# Designing a nanobody against a Vibrio recombinase family protein

The target is a recombinase family protein from Vibrio, possibly a single domain of it.

Target sequence: MQYGYLVLDNDDGMQRQALEEYGCDEVIEGDSVALAVQKLEPGDLLIVWRMDKLANDVPGVKQVIDDVIQAGANVLSLNERFNSTTADIELLDKIMDTISFNGSDYS

Starting nanobody, numbered sequentially along the chain: QVQLVESGGGSVQAGGSLRLSCAASGYTSSIHGMAWFRQAPGKGDERVAVILILFRLTNYADSVKGRFTISQDNAKNTVYLQMNSLKPEDTALYYCASVSEESEGELSLNWGQGTQVTVSS

Backbone model:
């Protein structure tokens, strides 16, 4: 199934429009993506308008994506065209690793 | 190649605010992320704030959460660090970095020279 996830927020009208234009099978509304993740079965797709609707920061977003993949599902973010079935996860990780203190060459 | 220039540093009393700017020039369309770092005397470097431009995500060091905000002006290729409720321990050389994609999957890191922030009690 293709589940859209909508965070109840000031921009929920824009989120709803984007998810409707994509054509999700079901849209889950709430203040916690964990409820949407719990519904996921192998082969399902979780769809959001923007990456920041998954969580408030990079570690949170990474955790949600990892939980989705552990359920056998994948994530799509429409605005950034992020897709967890491609190299986008590796690119996100690589960007963060490149600007980490572990690679602290700053001169 | 990307060049980075920081500005906005200076001296301020504890509890005050400053806004740092990092202006990018050159091949700025290839920039995927930018970050602020700081180096205090006798301490190692600390990554203060990150903005993943490609993914519209931010991240902050625990020491600055709730006080510092990273933001971007896409029209000017400038990233800002708004620093509120400053403390003497925020005293450091603040410098920015950018991550650019040179070719598919090849990332390069560029650094600015830094701007000094001094917070007195």
């Amino acid at each position: 199934m293709q589940y859209g996830y909508l965070v109840l927020d000031n921009d929920d009208g824009m989120q709803r429009q984007a998810l409707e234009e994509y054509g999700c099978d079901e849209v889950i509304e709430g203040d916690s993506v964990a409820l949407a993740v719990q519904k996921l079965e192998p082969g399902d797709l979780l769809i959001v308008w923007r990456m920041d609707k998954l969580a408030n920061d990079v570690p949170g977003v990474k955790q949600v994506i990892d939980d989705v993949i552990q359920a056998g599902a994948n994530v799509l973010s429409l605005n950034e065209r992020f897709n967890s079935t491609t190299a986008d996860i590796e690119l996100l990780d690589k960007i963060m690793d490149t600007i980490s203190f572990n690679g602290s060459d700053y001169s | 190649q990307v060049q980075l220039v920081e500005s906005g540093g200076g001296s301020v009393q504890a509890g005050g605010s400053l806004r740092l700017s990092c202006a990018a020039s050159g091949y700025t369309s290839s920039i995927h992320g930018m970050a602020w770092f700081r180096q205090a005397p006798g301490k190692g470097d600390e990554r203060v704030a990150v903005i993943l431009i490609l993914f519209r995500l931010t991240n902050y060091a625990d020491s600055v959460k709730g006080r510092f905000t990273i933001s971007q002006d896409n029209a000017k290729n400038t990233v800002y660090l708004q620093m509120n409720s400053l403390k003497p321990e925020d005293t450091a050389l603040y410098y920015c970095a950018s991550v650019s994609e040179e070719s598919e999957g090849e990332l390069s890191l560029n650094w600015g020279q830094g701007t000094q922030v001094t917070v007195s009690s």

All structures and binding effects described here are computed predictions, and none has been measured.

## CDR3 and the target helix around I95

The first variant is L107->Y, in CDR3, where the leucine rests against the target's K94 and I95. Predicted affinity falls far below that of the starting design, our reference. The complex cannot be modelled reliably, so the new contacts are unknown, but a rigid aromatic ring may fit poorly against this helix.

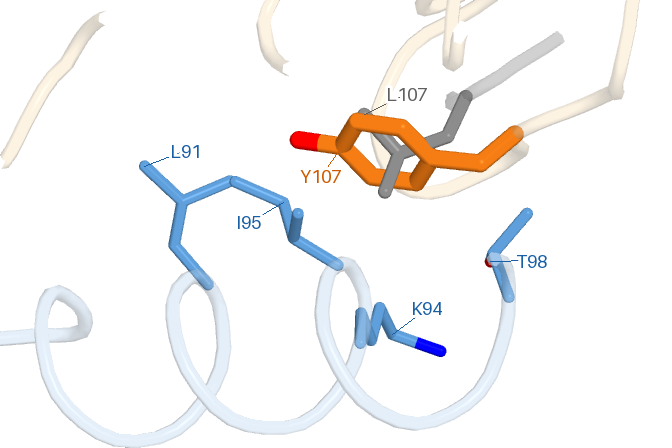
L107->Y near target L91, K94, I95 and T98, with the old side chain in gray, the new one in orange and target residues in blue. Throughout, dashed lines are the polar contacts of just the one model drawn; a bond that most other predictions lack is treated as absent in the text.

Next comes T58->S/G105->Q/L107->T/L109->N. In CDR2, T58 makes a backbone-to-backbone hydrogen bond with target V58. In CDR3, the backbone of G105 bonds to target K94, L107 touches K94 and I95, and L109 lies against T98. The variant scores far below the reference, with no dependable binding geometry. Trading both leucines for polar residues plausibly removes useful hydrophobic contact.

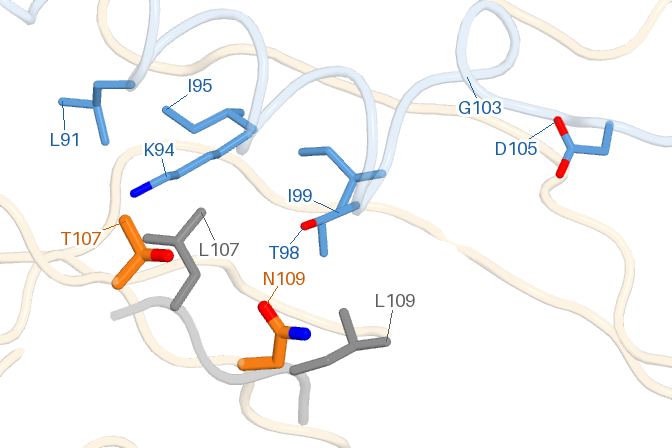
L107->T/L109->N beside target K94, I95, T98 and I99.

L54->I/V99->I/L107->D changes the CDR2 leucine touching target L91, the CDR3 valine touching I95, T98 and I99, and L107 again. Predicted affinity holds about level, and the reference stays. The nanobody shifts position: its I54 reaches target L91 and I95, its I99 touches only the target's I99, and D107 makes no lasting contact. Binder F55 and N59 pick up target M51 and F101, which may offset losses elsewhere.

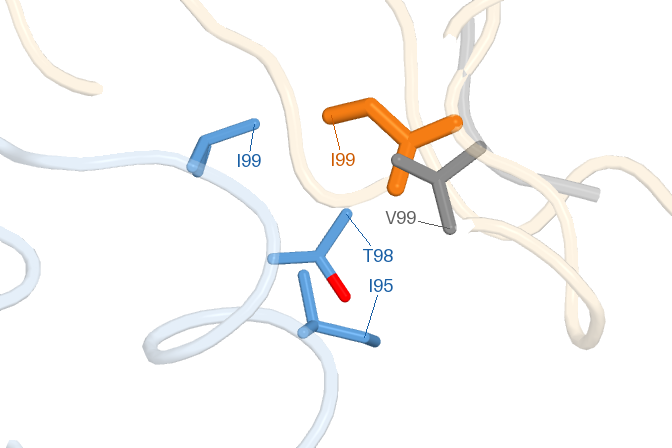
V99->I with target I95, T98 and I99.

## CDR2 and its neighbors along the target face

In the nanobody, L52 sits against target V58, I95 and M96, while E101 has no regular partner. L52->G/T58->N/E101->G/G105->D changes both, along with the residues whose backbones bond to target V58 and K94. Predicted affinity falls sharply, and no trustworthy pose emerges. Glycine at 52 probably leaves a hydrophobic gap, though the other mutations could contribute.

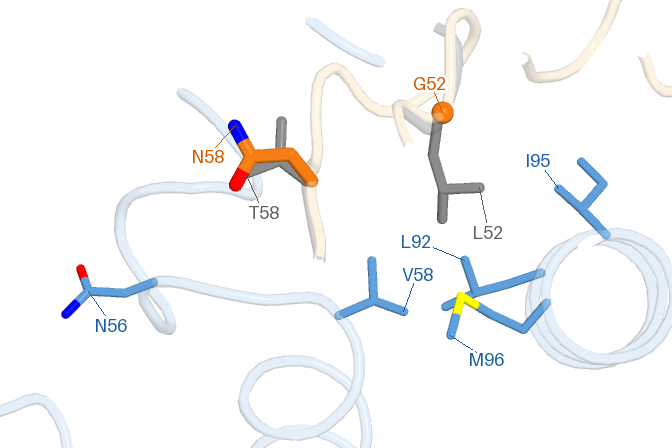
L52->G/T58->N near target V58, L92, I95 and M96.

L54->M/F55->R/R56->Q rewrites a run of CDR2. L54 touches target L91, and F55 nestles against F82 and L92. R56 hydrogen-bonds to target N79 and touches E80, but sits near the like-charged R50. This variant scores far below the reference, and its placement is uncertain. A charged arginine in the phenylalanine's oily surroundings is a likely problem.

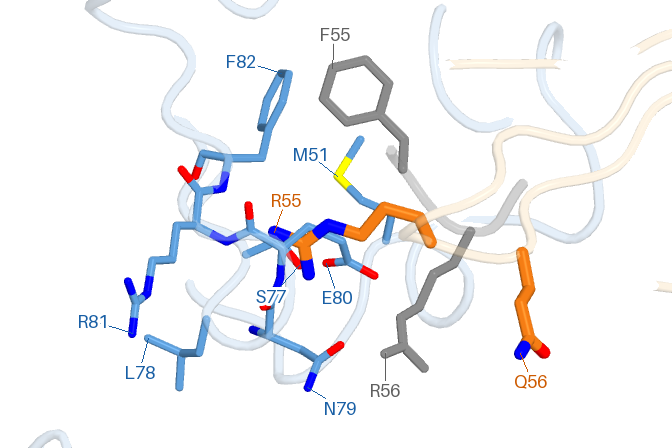
F55->R/R56->Q laid onto the reference pose, with target M51, N79, E80 and F82.

R56->Q alone tests the arginine beside target N79, E80 and R50. Predicted affinity is essentially unchanged, so the mutation is not kept. Glutamine preserves the N79 hydrogen bond and the E80 contact while removing the clash of charges, which apparently costs little. This points to position 54, position 55 or the combination as the cause of the previous drop.

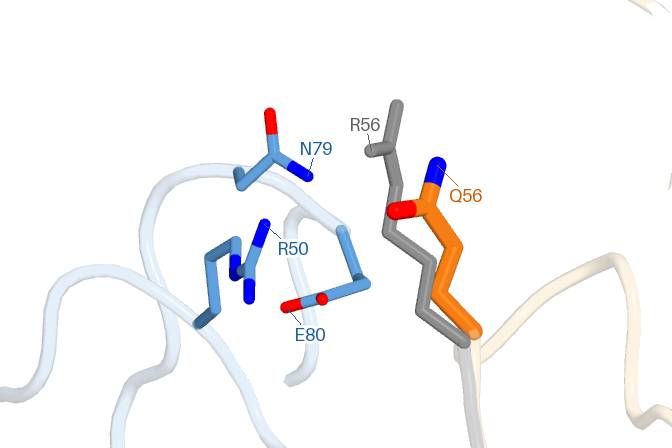
R56->Q among target R50, N79 and E80.

V50->E/N59->I/G105->D/L107->P spans CDR2 and CDR3. V50 contacts target I99, N59 only grazes D57, V58, P59 and M96, and G105 and L107 both meet K94. The result scores far below the reference, without a reliable pose. Glutamate may bury a charge against target I99, and proline may distort CDR3, but their effects cannot be separated.

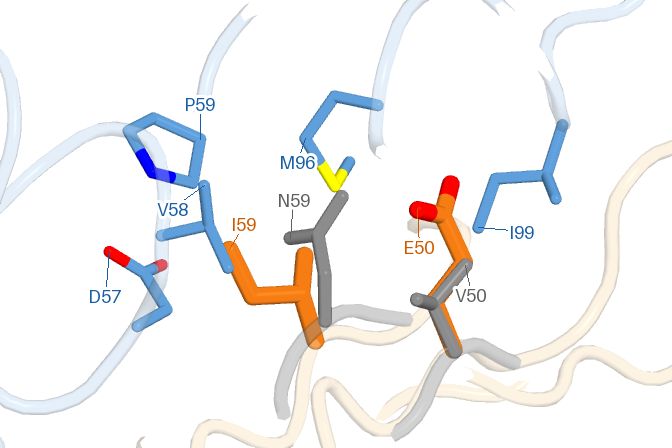
N59->I/V50->E laid onto the reference pose, with target V58, P59, M96 and I99.

L52->Y/L54->Y/V99->L/L109->I swaps residues that together cover target V58, L91, I95, M96, T98 and I99. Predicted affinity falls steeply, and the model no longer settles on a binding mode. Aromatic rings can add hydrophobic surface, but only where there is room, and the tyrosines may be too bulky here.

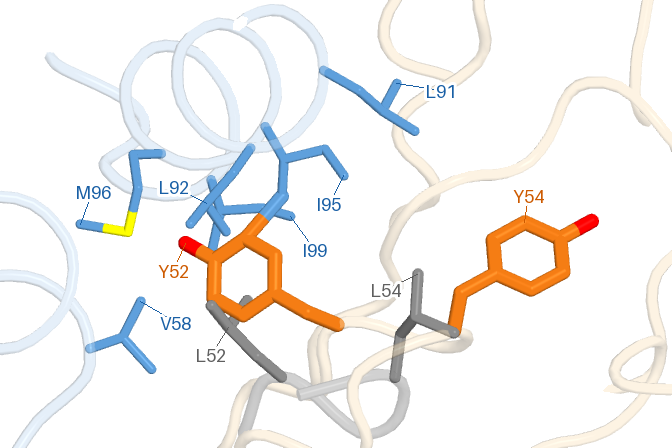
L52->Y/L54->Y near target V58, L91, I95 and M96.

In F55->W/L57->F/G105->Y/L107->V, the CDR2 residues replaced are F55, against target F82 and L92, and L57, against M51, D52, V58 and V61. The CDR3 pair again borders target K94. This scores far below the reference and yields no credible pose. Crowding is a reasonable guess, since every position except 107 grows.

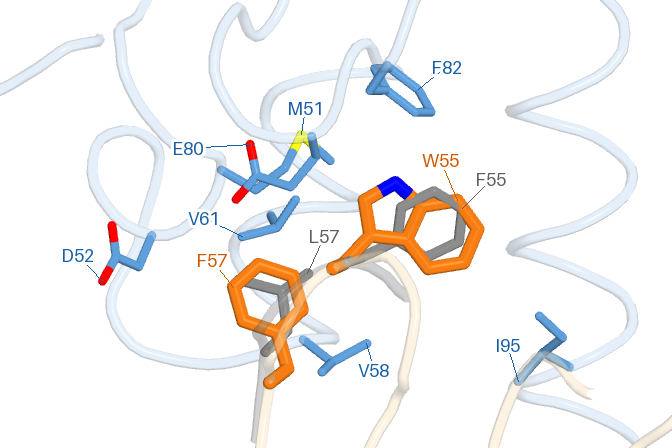
F55->W/L57->F with target M51, D52, V58, V61 and F82.

## Hydrophobic contacts around target I95

L107->D now appears by itself, replacing the leucine on target K94 and I95. Predicted affinity falls a long way, leaving the pose unresolved. The nearby lysine evidently does not repay the loss of hydrophobic contact. Yet the same aspartate was tolerated alongside L54->I/V99->I, perhaps because that shifted pose relied less on position 107.

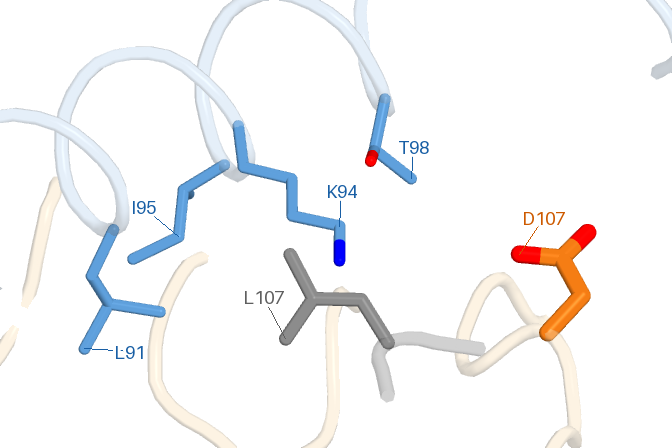
L107->D laid onto the reference pose, beside target L91, K94, I95 and T98.

L52->Y/L57->Y/V99->F alters both CDR2 leucines that touch target V58, plus the valine against I95, T98 and I99. The variant scores far below the reference. With no reliable structure to inspect, the likeliest reading is that these sites suit compact aliphatic side chains better than rings.

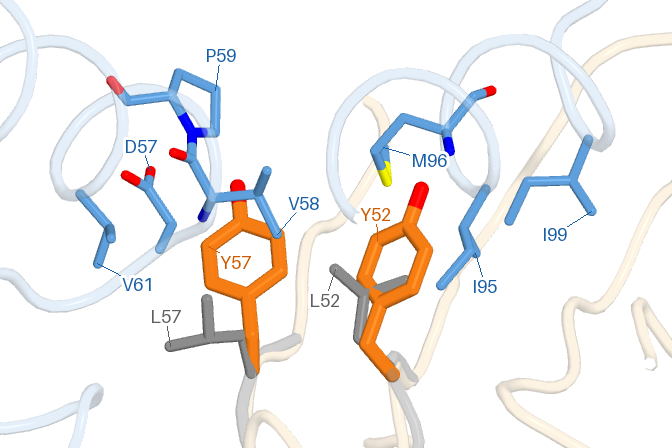
L57->Y/L52->Y laid onto the reference pose, with target V58, V61, I95 and M96.

## The rim near target D88 and P59

S29->D/L54->R/S108->I changes two serines with no lasting target contact, in CDR1 and CDR3, and the leucine on target L91. Predicted affinity rises sharply, and this becomes the reference. R54 forms a salt bridge with target D88 and hydrogen-bonds to the backbone of R81. D29 remains unengaged, and I108 just brushes target T98. Binder H32 gains target L91 and F55 gains M51, while a few contacts, including the G105 hydrogen bond, disappear. Arginine's reach to polar partners is an attractive explanation, although no variant isolates it.

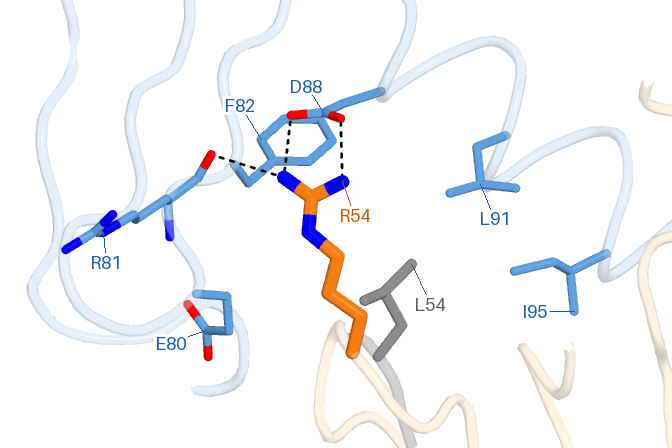
L54->R with target E80, R81, D88 and L91.

On this new reference, N59->T replaces a CDR2 asparagine that only skims target D57, V58 and P59. The variant scores above the reference and takes its place. Threonine settles against target V58, probably because its branched side chain offers a methyl group to that hydrophobic surface.

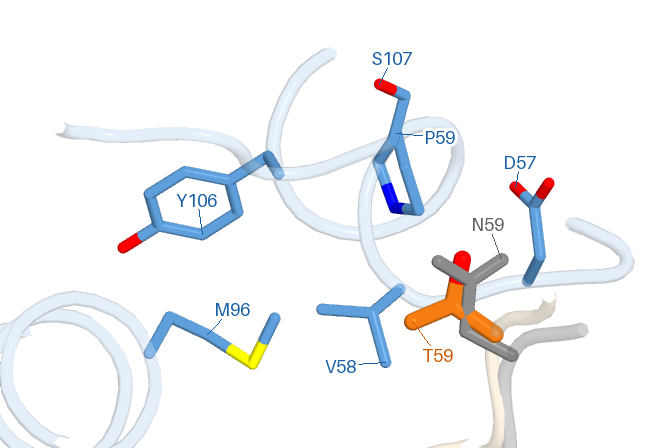
N59->T near target D57, V58 and P59.

R54->K/T59->L/I108->N/L109->N follows. In the reference, R54 bonds to target D88 and the backbones of E80 and R81, T59 touches V58, and I108 and L109 lie by T98. Predicted affinity falls far, and the reference stands. L59 touches target V58 and P59, but K54 makes only glancing contacts, N108 loses touch and N109 hardly reaches T98. Lysine keeps the charge without the bonds, suggesting that arginine's length and forked head matter, though the CDR3 losses may count too.

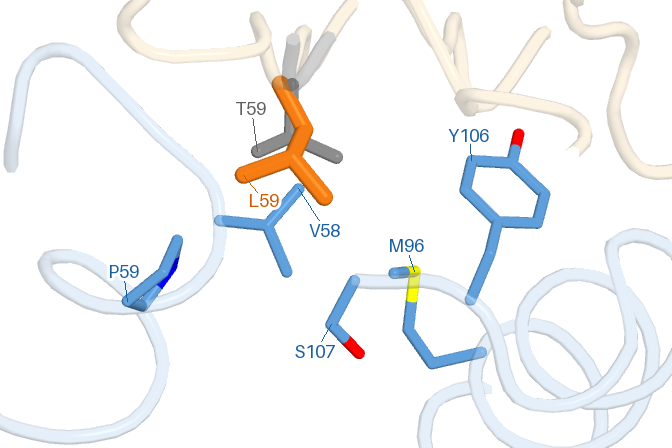
T59->L beside target V58, P59 and M96.

## Target T98 and the patch at F82

T59->N/E102->D/I108->H/L109->R changes the threonine on target V58, an unengaged CDR3 glutamate, and the pair beside target T98. It scores below the reference. R109 keeps the T98 contact and adds hydrogen bonds to the backbones of target T98 and S100, while D102 and H108 contribute little contact. N59 goes back to skimming the surface. Undoing the threonine's gain may explain the decline.

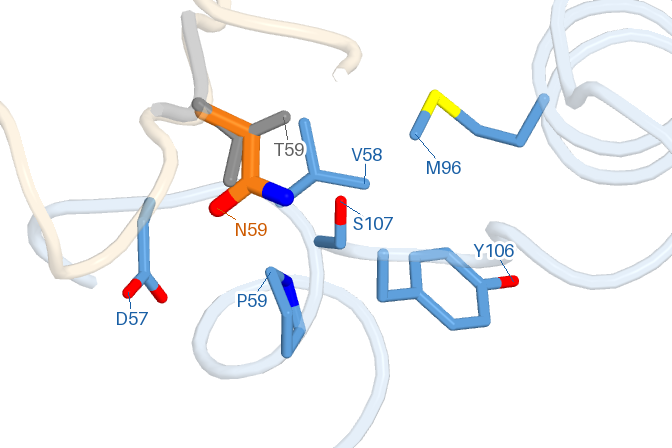
T59->N with target D57, V58 and P59.

L52->F/F55->Y/V99->L/L107->F enlarges side chains that all touch the target's helical stretch from L91 to I99, with F55 also contacting M51 and F82. Predicted affinity falls heavily, and the docking becomes uncertain. As in earlier variants with rings at 52, the interface may simply be overfilled.

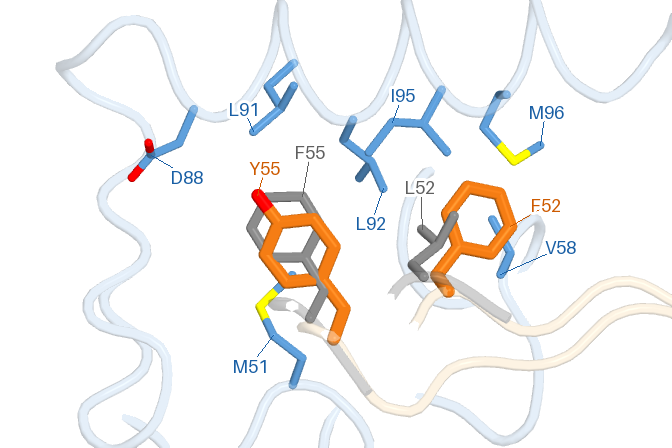
F55->Y/L52->F near target M51, V58, L92 and I95.

F55->L/S103->E/L109->R replaces the ring against target M51, F82, L91 and L92, a CDR3 serine without steady contacts, and the leucine on T98. It scores level with the reference and is not adopted. L55 keeps target M51 and F82 and trades the leucines for E80, so a ring seems dispensable. E103 finds no partner, and R109 again bonds to the backbones of target T98 and S100.

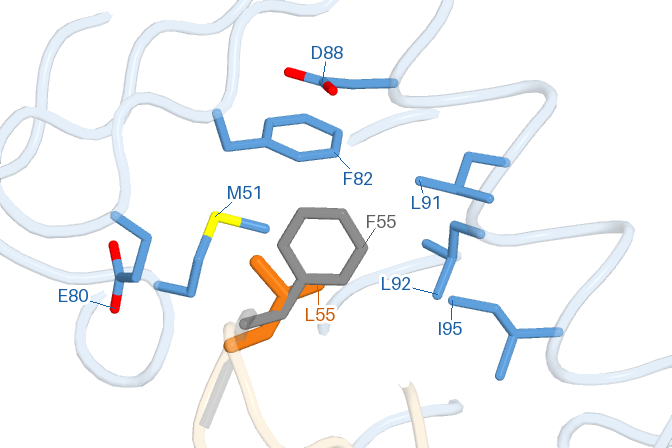
F55->L among target M51, E80, F82 and L92.

L109->R alone tests the leucine against target T98. Predicted affinity hardly moves, and the reference is retained. Arginine still lies along T98 and adds a hydrogen bond to its backbone. That bond may only just repay the cost of drawing a charged group away from water.

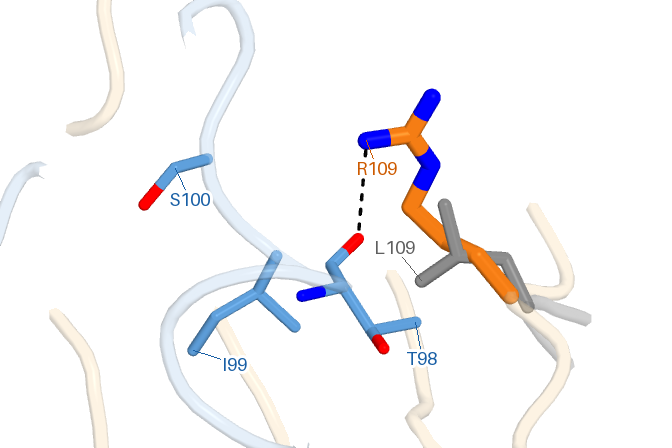
L109->R beside target T98, I99 and S100.

G33->A/F55->L/S103->E/L109->R takes the earlier triple mutation, replacing the ring by target F82, the free serine and the leucine on T98, and adds a change to a CDR1 glycine that grazes target I95. Predicted affinity rises, making this the reference. L55 touches target M51, E80 and F82, R109 extends to I99, and T59 gains P59 and S107. Since the triple alone was neutral, G33->A makes the difference in this background. Alanine still only grazes I95, so its own contacts do not explain the gain; it may stiffen the loop.

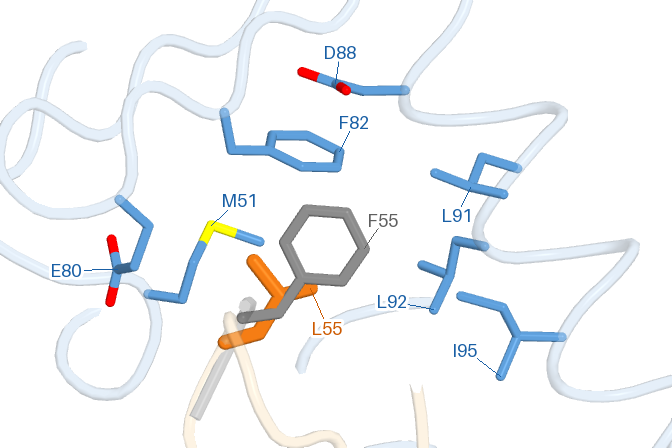
F55->L with target M51, E80, F82 and L91.

## The complete interface

That last variant is the best overall. It carries S29->D/G33->A/L54->R/F55->L/N59->T/S103->E/S108->I/L109->R and scores far above the starting design, with a confidently predicted interface.

Final sequence: QVQLVESGGGSVQAGGSLRLSCAASGYTDSIHAMAWFRQAPGKGDERVAVILIRLRLTTYADSVKGRFTISQDNAKNTVYLQMNSLKPEDTALYYCASVSEEEEGELIRNWGQGTQVTVSS

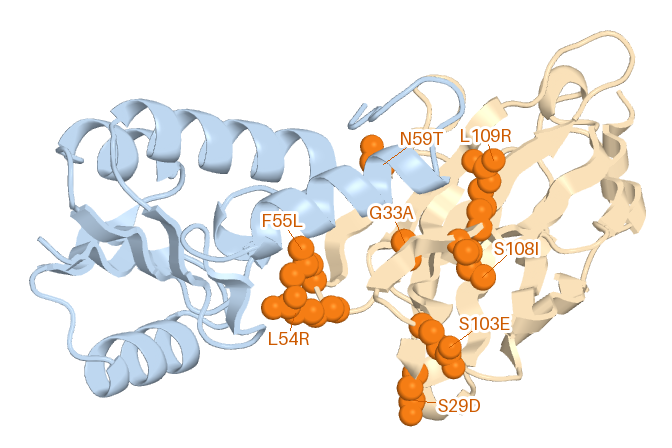
The whole final complex, with the target in pale blue, the binder in pale orange and side chains that differ from the start as orange spheres.

## What this target wants from a binder

The predictions favor a hydrophobic center built from modest side chains. Binder H32, V99 and L107 cover the target helix around I95, while A35, F37 and V50 meet target I99, and F37 also reaches F101. Binder L52 sits on target V58, and L57 on M51, D52 and V61. Leucine or phenylalanine at 55 serves the patch at target M51 and F82.

At the rim, the predictions favor arginine at 54, where it can reach target D88 and the backbones of E80 and R81. They prefer threonine over asparagine at 59, beside the backbone bond from binder T58 to target V58, and alanine over glycine at 33 in the one background tested. Framework R47 adds hydrogen bonds near the target's C-terminus. There is some freedom at 56, which accepts arginine or glutamine, and at 109, which accepts leucine or arginine.

The clearest single changes to avoid are tyrosine or aspartate at 107. Variants with rings at 52, 57 or 99, glycine at 52, a charge at 50 or 55, or lysine at 54 also have much lower predicted affinity, although those mutations always came with others. Overall, the predictions favor keeping the compact hydrophobic center and seeking gains around its edges.